Client: How does a binder grip a site where acidic side chains crowd around hydrophobic ones? The target is a DUF6894 domain-containing protein from Phyllobacterium sp. 628: MPKFRFVFHEETEREEVTDIELRDHEEALAEARRAALETIIDEVLEGNDPTRWVVRVYNDTEQLIGTIFFVDLLSSAPNPPGL

The starting nanobody, numbered sequentially, is: QVQLQESGGGLVQAGGSLRLSCAASGTTSSISTMGWYRQAPGKERELVAGISRRGFAFYADSVKSRFTISRDNAKNTVYLQMNSLKPEDTAVYYCAAKRSGSRTYSYWGQGTQVTVSS

Here is the predicted structure of the unmutated complex.
């Protein structure tokens, strides 16, 4: 089963989660999106603004297979009522 | 510099649940990502879940939707909630941690046995 590396760029910090076995690229990108959405919810509830954060997903040959931009997840939310 | 202590392993029937804990001590400010590996007899050690300092959680396909990893940074502790356990989840579970900036896990616990009977 292929392995993936998730690289998070958060303000001034960079963190990695490595060795995650997932079926394919599509599952890896879906997992990255899920993790980003959960993090957005937590950070907003804490009064933080994760708009500039990104997650990059790499396969086991160090090829970038996709990037999740947190701003894109936030911009897909419904418009506030009355605006 | 960092010591990891697992707890919560044991014997459980298939379909049951267990919660593993891993407490970190020492120079814990140097820790970034934490995770849970498992190793069954005759198999290679595999990562089942990983979590960043910020709380980004990821799961291997084999445990996705059944296991939940969480982290309490104030207590320097990581948890693995294991639901809907199967006999194939039987393994020694190891807590592991990375140093900041490292791609590899440098710190390892002693392991805790999880046995799932059918």
């Amino acid at each position: 089963m292929p392995k993936f590396r998730f690289v998070f760029h958060e303000e001034t910090e960079r963190e990695e989660v490595t060795d995650i076995e997932l079926r394919d690229h599509e599952e890896a990108l879906a997992e990255a999106r899920r993790a980003a959405l959960e993090t957005i919810i937590d950070e907003v509830l804490e009064g933080n603004d994760p708009t500039r954060w990104v997650v990059r997903v790499y396969n086991d040959t160090e090829q970038l297979i996709g990037t999740i931009f947190f701003v894109d997840l936030l911009s897909s939310a419904p418009n506030p009522p009355g605006l | 510099q960092v010591q990891l202590q697992e707890s919560g392993g044991g014997l459980v029937q298939a379909g049951g649940s267990l919660r593993l804990s891993c407490a970190a001590s020492g120079t814990t400010s140097s820790i970034s990502t934490m995770g849970w590996y498992r190793q069954a007899p005759g198999k290679e050690r595999e990562l089942v879940a990983g979590i960043s300092r910020r709380g980004f959680a990821f799961y291997a396909d084999s445990v996705k939707s059944r296991f939940t990893i969480s982290r309490d940074n104030a207590k320097n502790t990581v948890y693995l909630q294991m639901n809907s356990l199967k006999p194939e989840d039987t393994a020694v579970y190891y807590c592991a941690a990375k140093r900041s900036g490292s791609r590899t896990y440098s710190y390892w616990g002693q392991g805790t046995q999880v046995t799932v009977s059918s």

Consultant: It has to cover nonpolar surface without stranding carboxylates away from water or a partner. Here, structures and effects on binding alike are computed, not measured.

Client: The first trial changes the nanobody's glycine 50 to leucine. Is predicted binding stronger or weaker?

Consultant: Weaker. Gly50, in CDR2, only grazes target Val17 and Ile20, and the leucine variant has no reliable placement. There may be too little room for a branched side chain. The starting design remains the current lead.

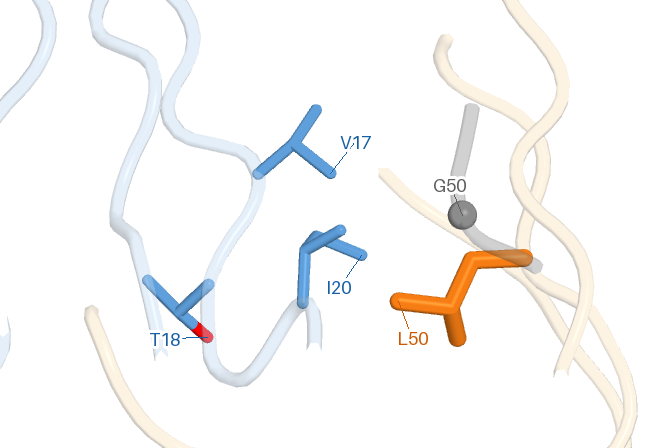
Glycine 50 to leucine, with the old residue gray, the new orange, and target Val17, Thr18 and Ile20 blue. Here and below, any dashes link polar atoms that lie close in one sampled model; the text goes by what most predictions agree on, which may be fewer bonds.

Client: Give me a call on arginine 103 to valine: keep, cut, or indifferent?

Consultant: Cut; predicted binding worsens greatly. This CDR3 arginine forms salt bridges with target Glu16 and Glu62. Valine cannot, and no convincing complex emerges. Those bridges apparently outweigh any repulsion from the target's nearby Arg5.

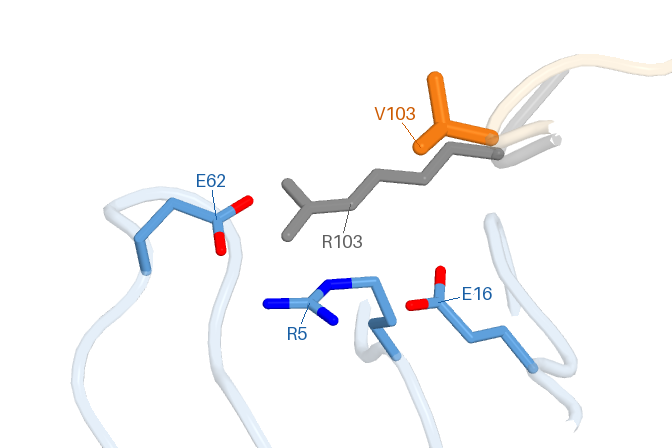
Arginine 103 to valine, overlaid on the earlier pose beside target Arg5, Glu16 and Glu62.

Client: Good or bad for binding: serine 52 to tyrosine?

Consultant: Bad, by prediction. The small CDR2 serine rests against target Glu15. Tyrosine leaves the placement uncertain, perhaps because its rigid, hydroxyl-tipped ring fits poorly here.

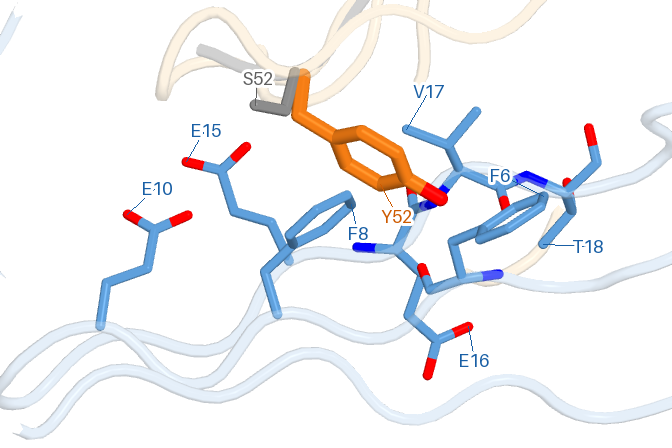
Serine 52 to tyrosine, overlaid on the earlier pose near target Phe8, Glu15 and Val17.

Client: Stronger or weaker with both threonine 33 to isoleucine and lysine 98 to leucine?

Consultant: Much weaker, as modelled. Thr33 in CDR1 hydrogen-bonds to the backbone of target Glu16, and Lys98 in CDR3 to target Thr18. Neither nonpolar replacement can make those bonds, and no dependable pose results, though the blame cannot be apportioned.

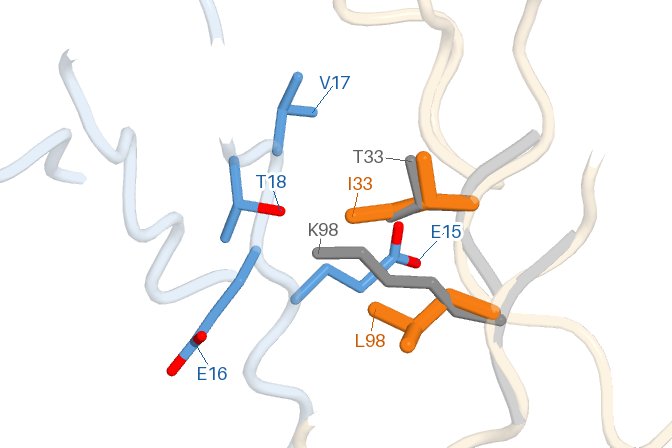
Threonine 33 to isoleucine and lysine 98 to leucine, overlaid on the earlier pose along target Glu15 to Thr18.

Client: Keep or cut serine 52 to arginine?

Consultant: Keep; predicted binding improves greatly, making this the current lead. Where serine meets only target Glu15, arginine lies against Phe8, Glu15 and Val17, forms salt bridges with Glu10 and Glu15, and hydrogen-bonds to Thr39. Its long stem and positive tip seem suited to this mixed surface. Elsewhere, binder Arg54 gains a salt bridge to target Glu13, and binder Gly101 a backbone hydrogen bond to target Arg14.

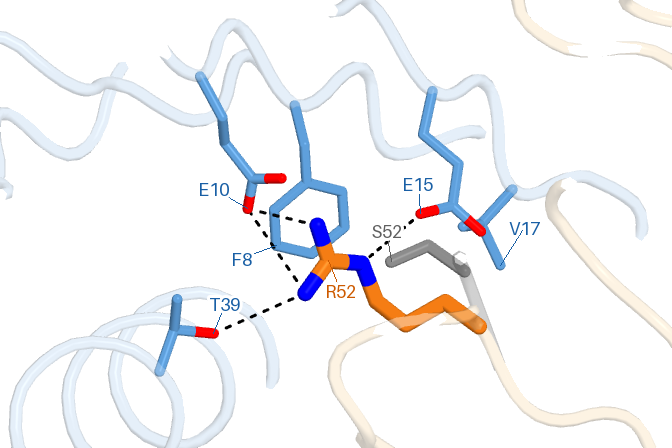
Serine 52 to arginine among target Phe8, Glu10, Glu15, Val17 and Thr39.

Client: Is phenylalanine 56 to valine good or bad?

Consultant: Very bad for predicted binding. In the current lead, this CDR2 ring sits against target Phe6 and Ala35. Valine is probably too short to fill that space, and the variant lacks a trustworthy pose.

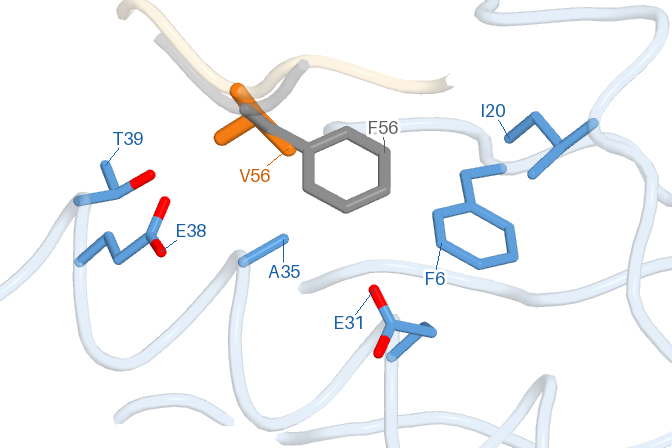
Phenylalanine 56 to valine, overlaid on the earlier pose near target Phe6, Ala35 and Thr39.

Client: Pick the word for serine 100 to glycine: stronger or weaker?

Consultant: Stronger in the prediction, so it joins the current lead. The contacts don't explain why: either CDR3 residue merely brushes target Arg14, and binder Gly101 loses its backbone bond to that arginine. Glycine may let the loop bend more comfortably.

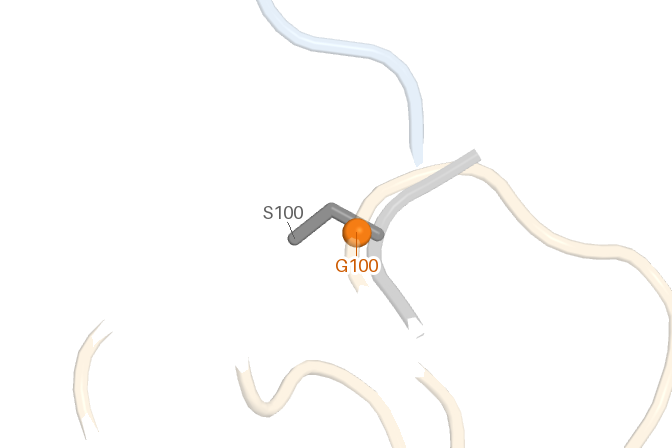
Serine 100 to glycine, with no target residue close enough to draw.

Client: What is your call on arginine 53 to tyrosine with phenylalanine 58 to leucine?

Consultant: Cut; computed binding worsens sharply. In CDR2, Tyr53 keeps the backbone hydrogen bond to target Glu15, while Leu58 still touches target Val17 and Ile20 and adds Phe6. Other contacts come and go, with binder Arg52 and Arg54 losing their packing against target Val17 and Glu10, respectively. None of this clearly explains the drop or singles out one mutation.

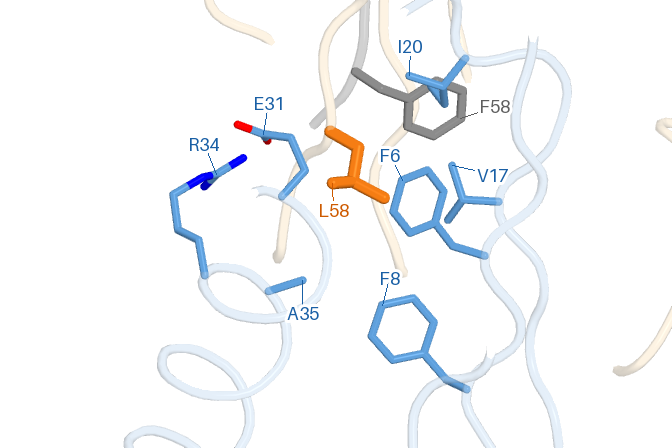
Phenylalanine 58 to leucine near target Phe6, Val17 and Ile20.

Client: Good or bad: threonine 33 to glutamate?

Consultant: Very bad, as predicted binding goes, with no settled pose. Thr33 now hydrogen-bonds to target Glu15 through both backbone and side chain. A carboxylate there would likely be repelled by this acidic strand.

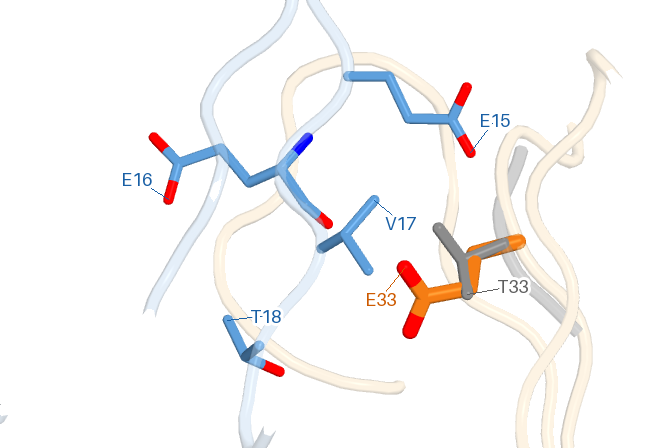
Threonine 33 to glutamate, overlaid on the earlier pose beside target Glu15 and Glu16.

Client: Stronger or weaker with arginine 52 to phenylalanine plus serine 102 to glycine?

Consultant: Stronger, by prediction, and both enter the current lead. Phe52 gives up arginine's salt bridges and hydrogen bond but keeps contact with target Phe8, Glu15 and Val17, adding Glu16. Position 102, in CDR3, hardly meets target Glu16 either way. The pose shifts: binder Leu47 moves from target Asp19 to Ile20, and binder Arg54 reaches target Phe8 while losing its Glu13 bridge. Nonpolar packing may compensate for the lost charge pairs, but neither mutation can be credited alone.

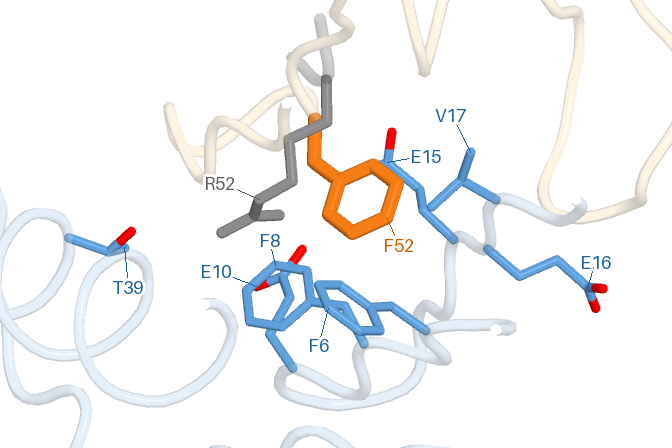
Arginine 52 to phenylalanine among target Phe8, Glu15, Glu16 and Val17.

Client: Keep, cut, or indifferent on phenylalanine 52 to glycine?

Consultant: Cut; expected binding falls steeply. Glycine has nothing to lay across target Phe8 and Glu15 through Val17, and the complex becomes uncertain. Filling this space seems important, although tyrosine's earlier result suggests bulk alone is insufficient.

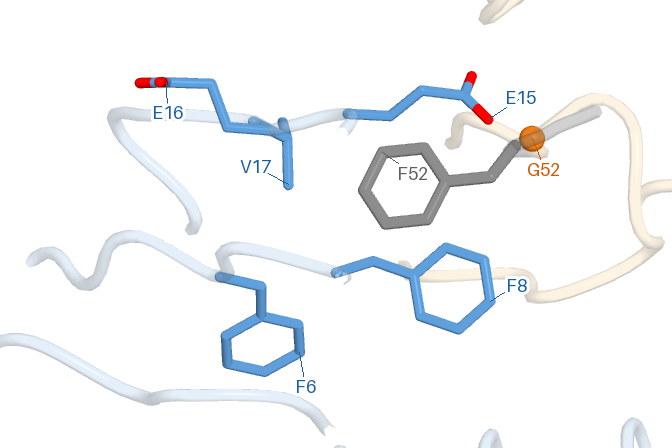
Phenylalanine 52 to glycine, overlaid on the earlier pose near target Phe8, Glu15 and Val17.

Client: Is threonine 33 to serine good or bad?

Consultant: Bad for modelled binding. Serine keeps the backbone bond to target Glu15, but its hydroxyl switches from Glu15 to the Glu16 backbone. Despite some new contacts elsewhere, binder Phe56 loses target Phe6, and binder Arg103 loses target Thr18. Threonine's methyl group may help orient the hydroxyl.

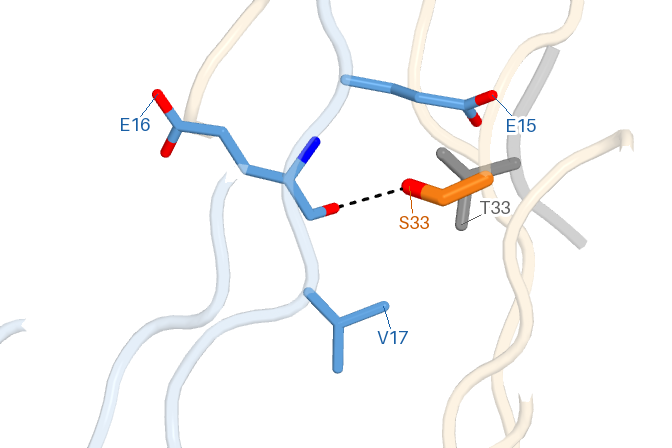
Threonine 33 to serine beside target Glu15, Glu16 and Val17.

Client: Which word fits phenylalanine 56 to leucine: stronger or weaker?

Consultant: Far weaker, the prediction says. The ring now nestles among target Phe6, Ala35, Ala36, Val55 and Phe70, between helices and strands. Leucine is hydrophobic too, yet yields no reliable placement, suggesting that ring size or flatness matters.

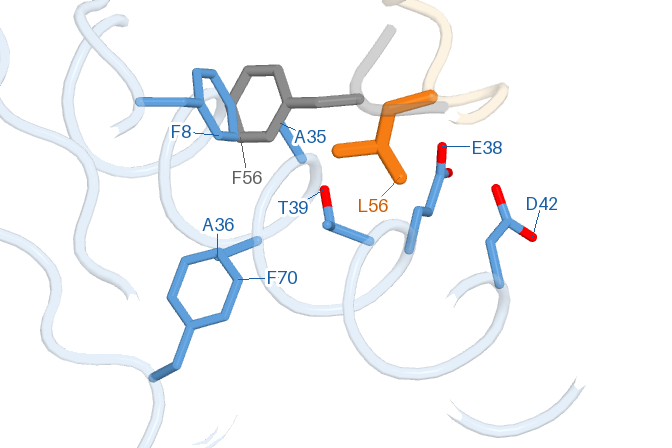
Phenylalanine 56 to leucine near target Ala35, Ala36 and Phe70.

Client: Your call on phenylalanine 56 to methionine with glycine 101 to threonine?

Consultant: Cut; predicted binding is much worse, and the pose is unresolved. Methionine replaces the ring in that nonpolar cluster with a flexible chain. Threonine adds bulk where CDR3 skims target Arg14 through Glu16. Either could be responsible.

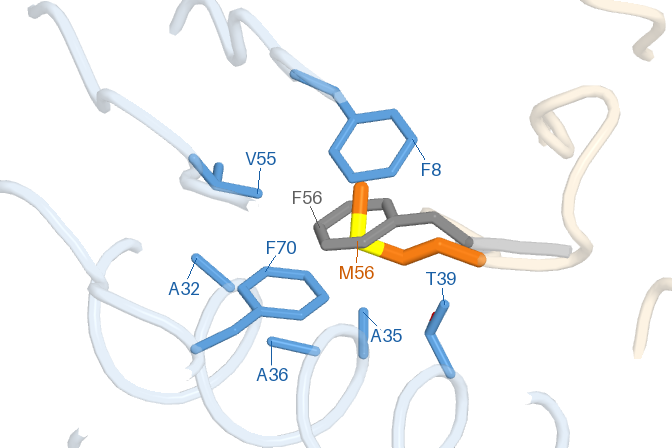
Phenylalanine 56 to methionine, overlaid on the earlier pose near target Ala35, Val55 and Phe70.

Client: Good or bad: phenylalanine 56 to leucine with tyrosine 59 to histidine?

Consultant: Very bad for computed binding, again without a credible pose. Tyr59 in CDR2 leans on target Arg34, and histidine offers a smaller ring. Since Leu56 alone is already very costly, histidine's own effect is unknown.

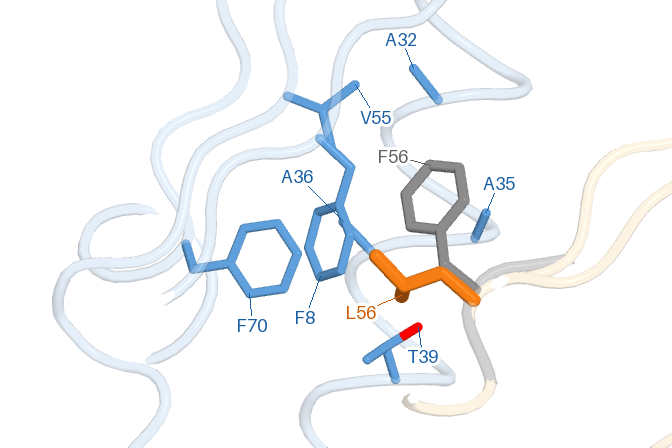
Phenylalanine 56 to leucine, overlaid on the earlier pose near target Ala36, Val55 and Phe70.

Client: Stronger or weaker with arginine 54 to lysine?

Consultant: Much weaker, as modelled. This CDR2 arginine bridges to both Glu10 and Glu43 of the target while touching its Phe8 and Trp53. Lysine keeps the aromatic contacts but bridges only to Glu10, and binder Phe56 trades target Phe6 and Ala35 for Phe8, Thr39 and Trp53. Arginine's broad guanidinium group probably spans the two acids better than a single amine can.

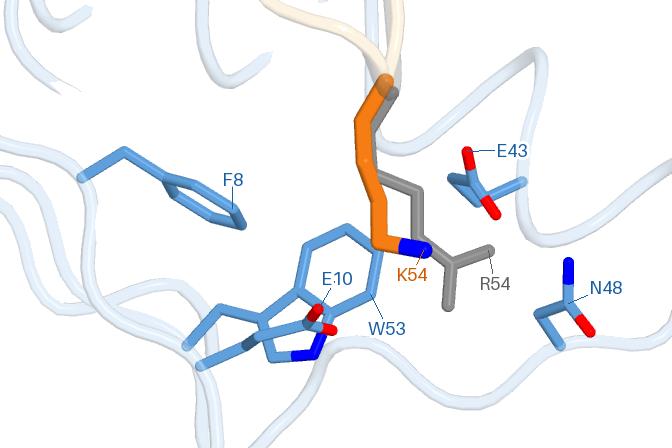
Arginine 54 to lysine among target Phe8, Glu10, Glu43 and Trp53.

Client: Which design comes out best overall?

Consultant: The one carrying serine 52 to phenylalanine, serine 100 to glycine and serine 102 to glycine. Its interface is confidently modelled, and its predicted binding is far better than at the start: QVQLQESGGGLVQAGGSLRLSCAASGTTSSISTMGWYRQAPGKERELVAGIFRRGFAFYADSVKSRFTISRDNAKNTVYLQMNSLKPEDTAVYYCAAKRGGGRTYSYWGQGTQVTVSS

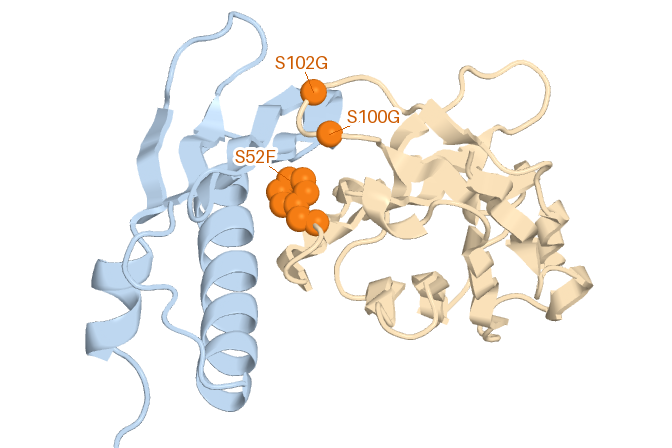
The final complex, with the target pale blue, the binder pale orange and the changed side chains as orange spheres.

Client: So what does this target want from a binder?

Consultant: The predictions favor a hydrophobic CDR2 flanked by positive charges. On the binder, that means phenylalanine at 56 between the target's helices and strands, and phenylalanine or arginine at 52 over target Phe8 and Val17. They favor arginines at 54 and 103, each pairing with two target glutamates, and threonine at 33 to hydrogen-bond with the acidic strand. Glycine suits 100, and possibly 102, where there is little contact.

They disfavor smaller aliphatic residues at 56, leucine at 50, tyrosine or glycine at 52, and negative charge at 33. Even conservative swaps, such as lysine at 54 or serine at 33, cost predicted binding.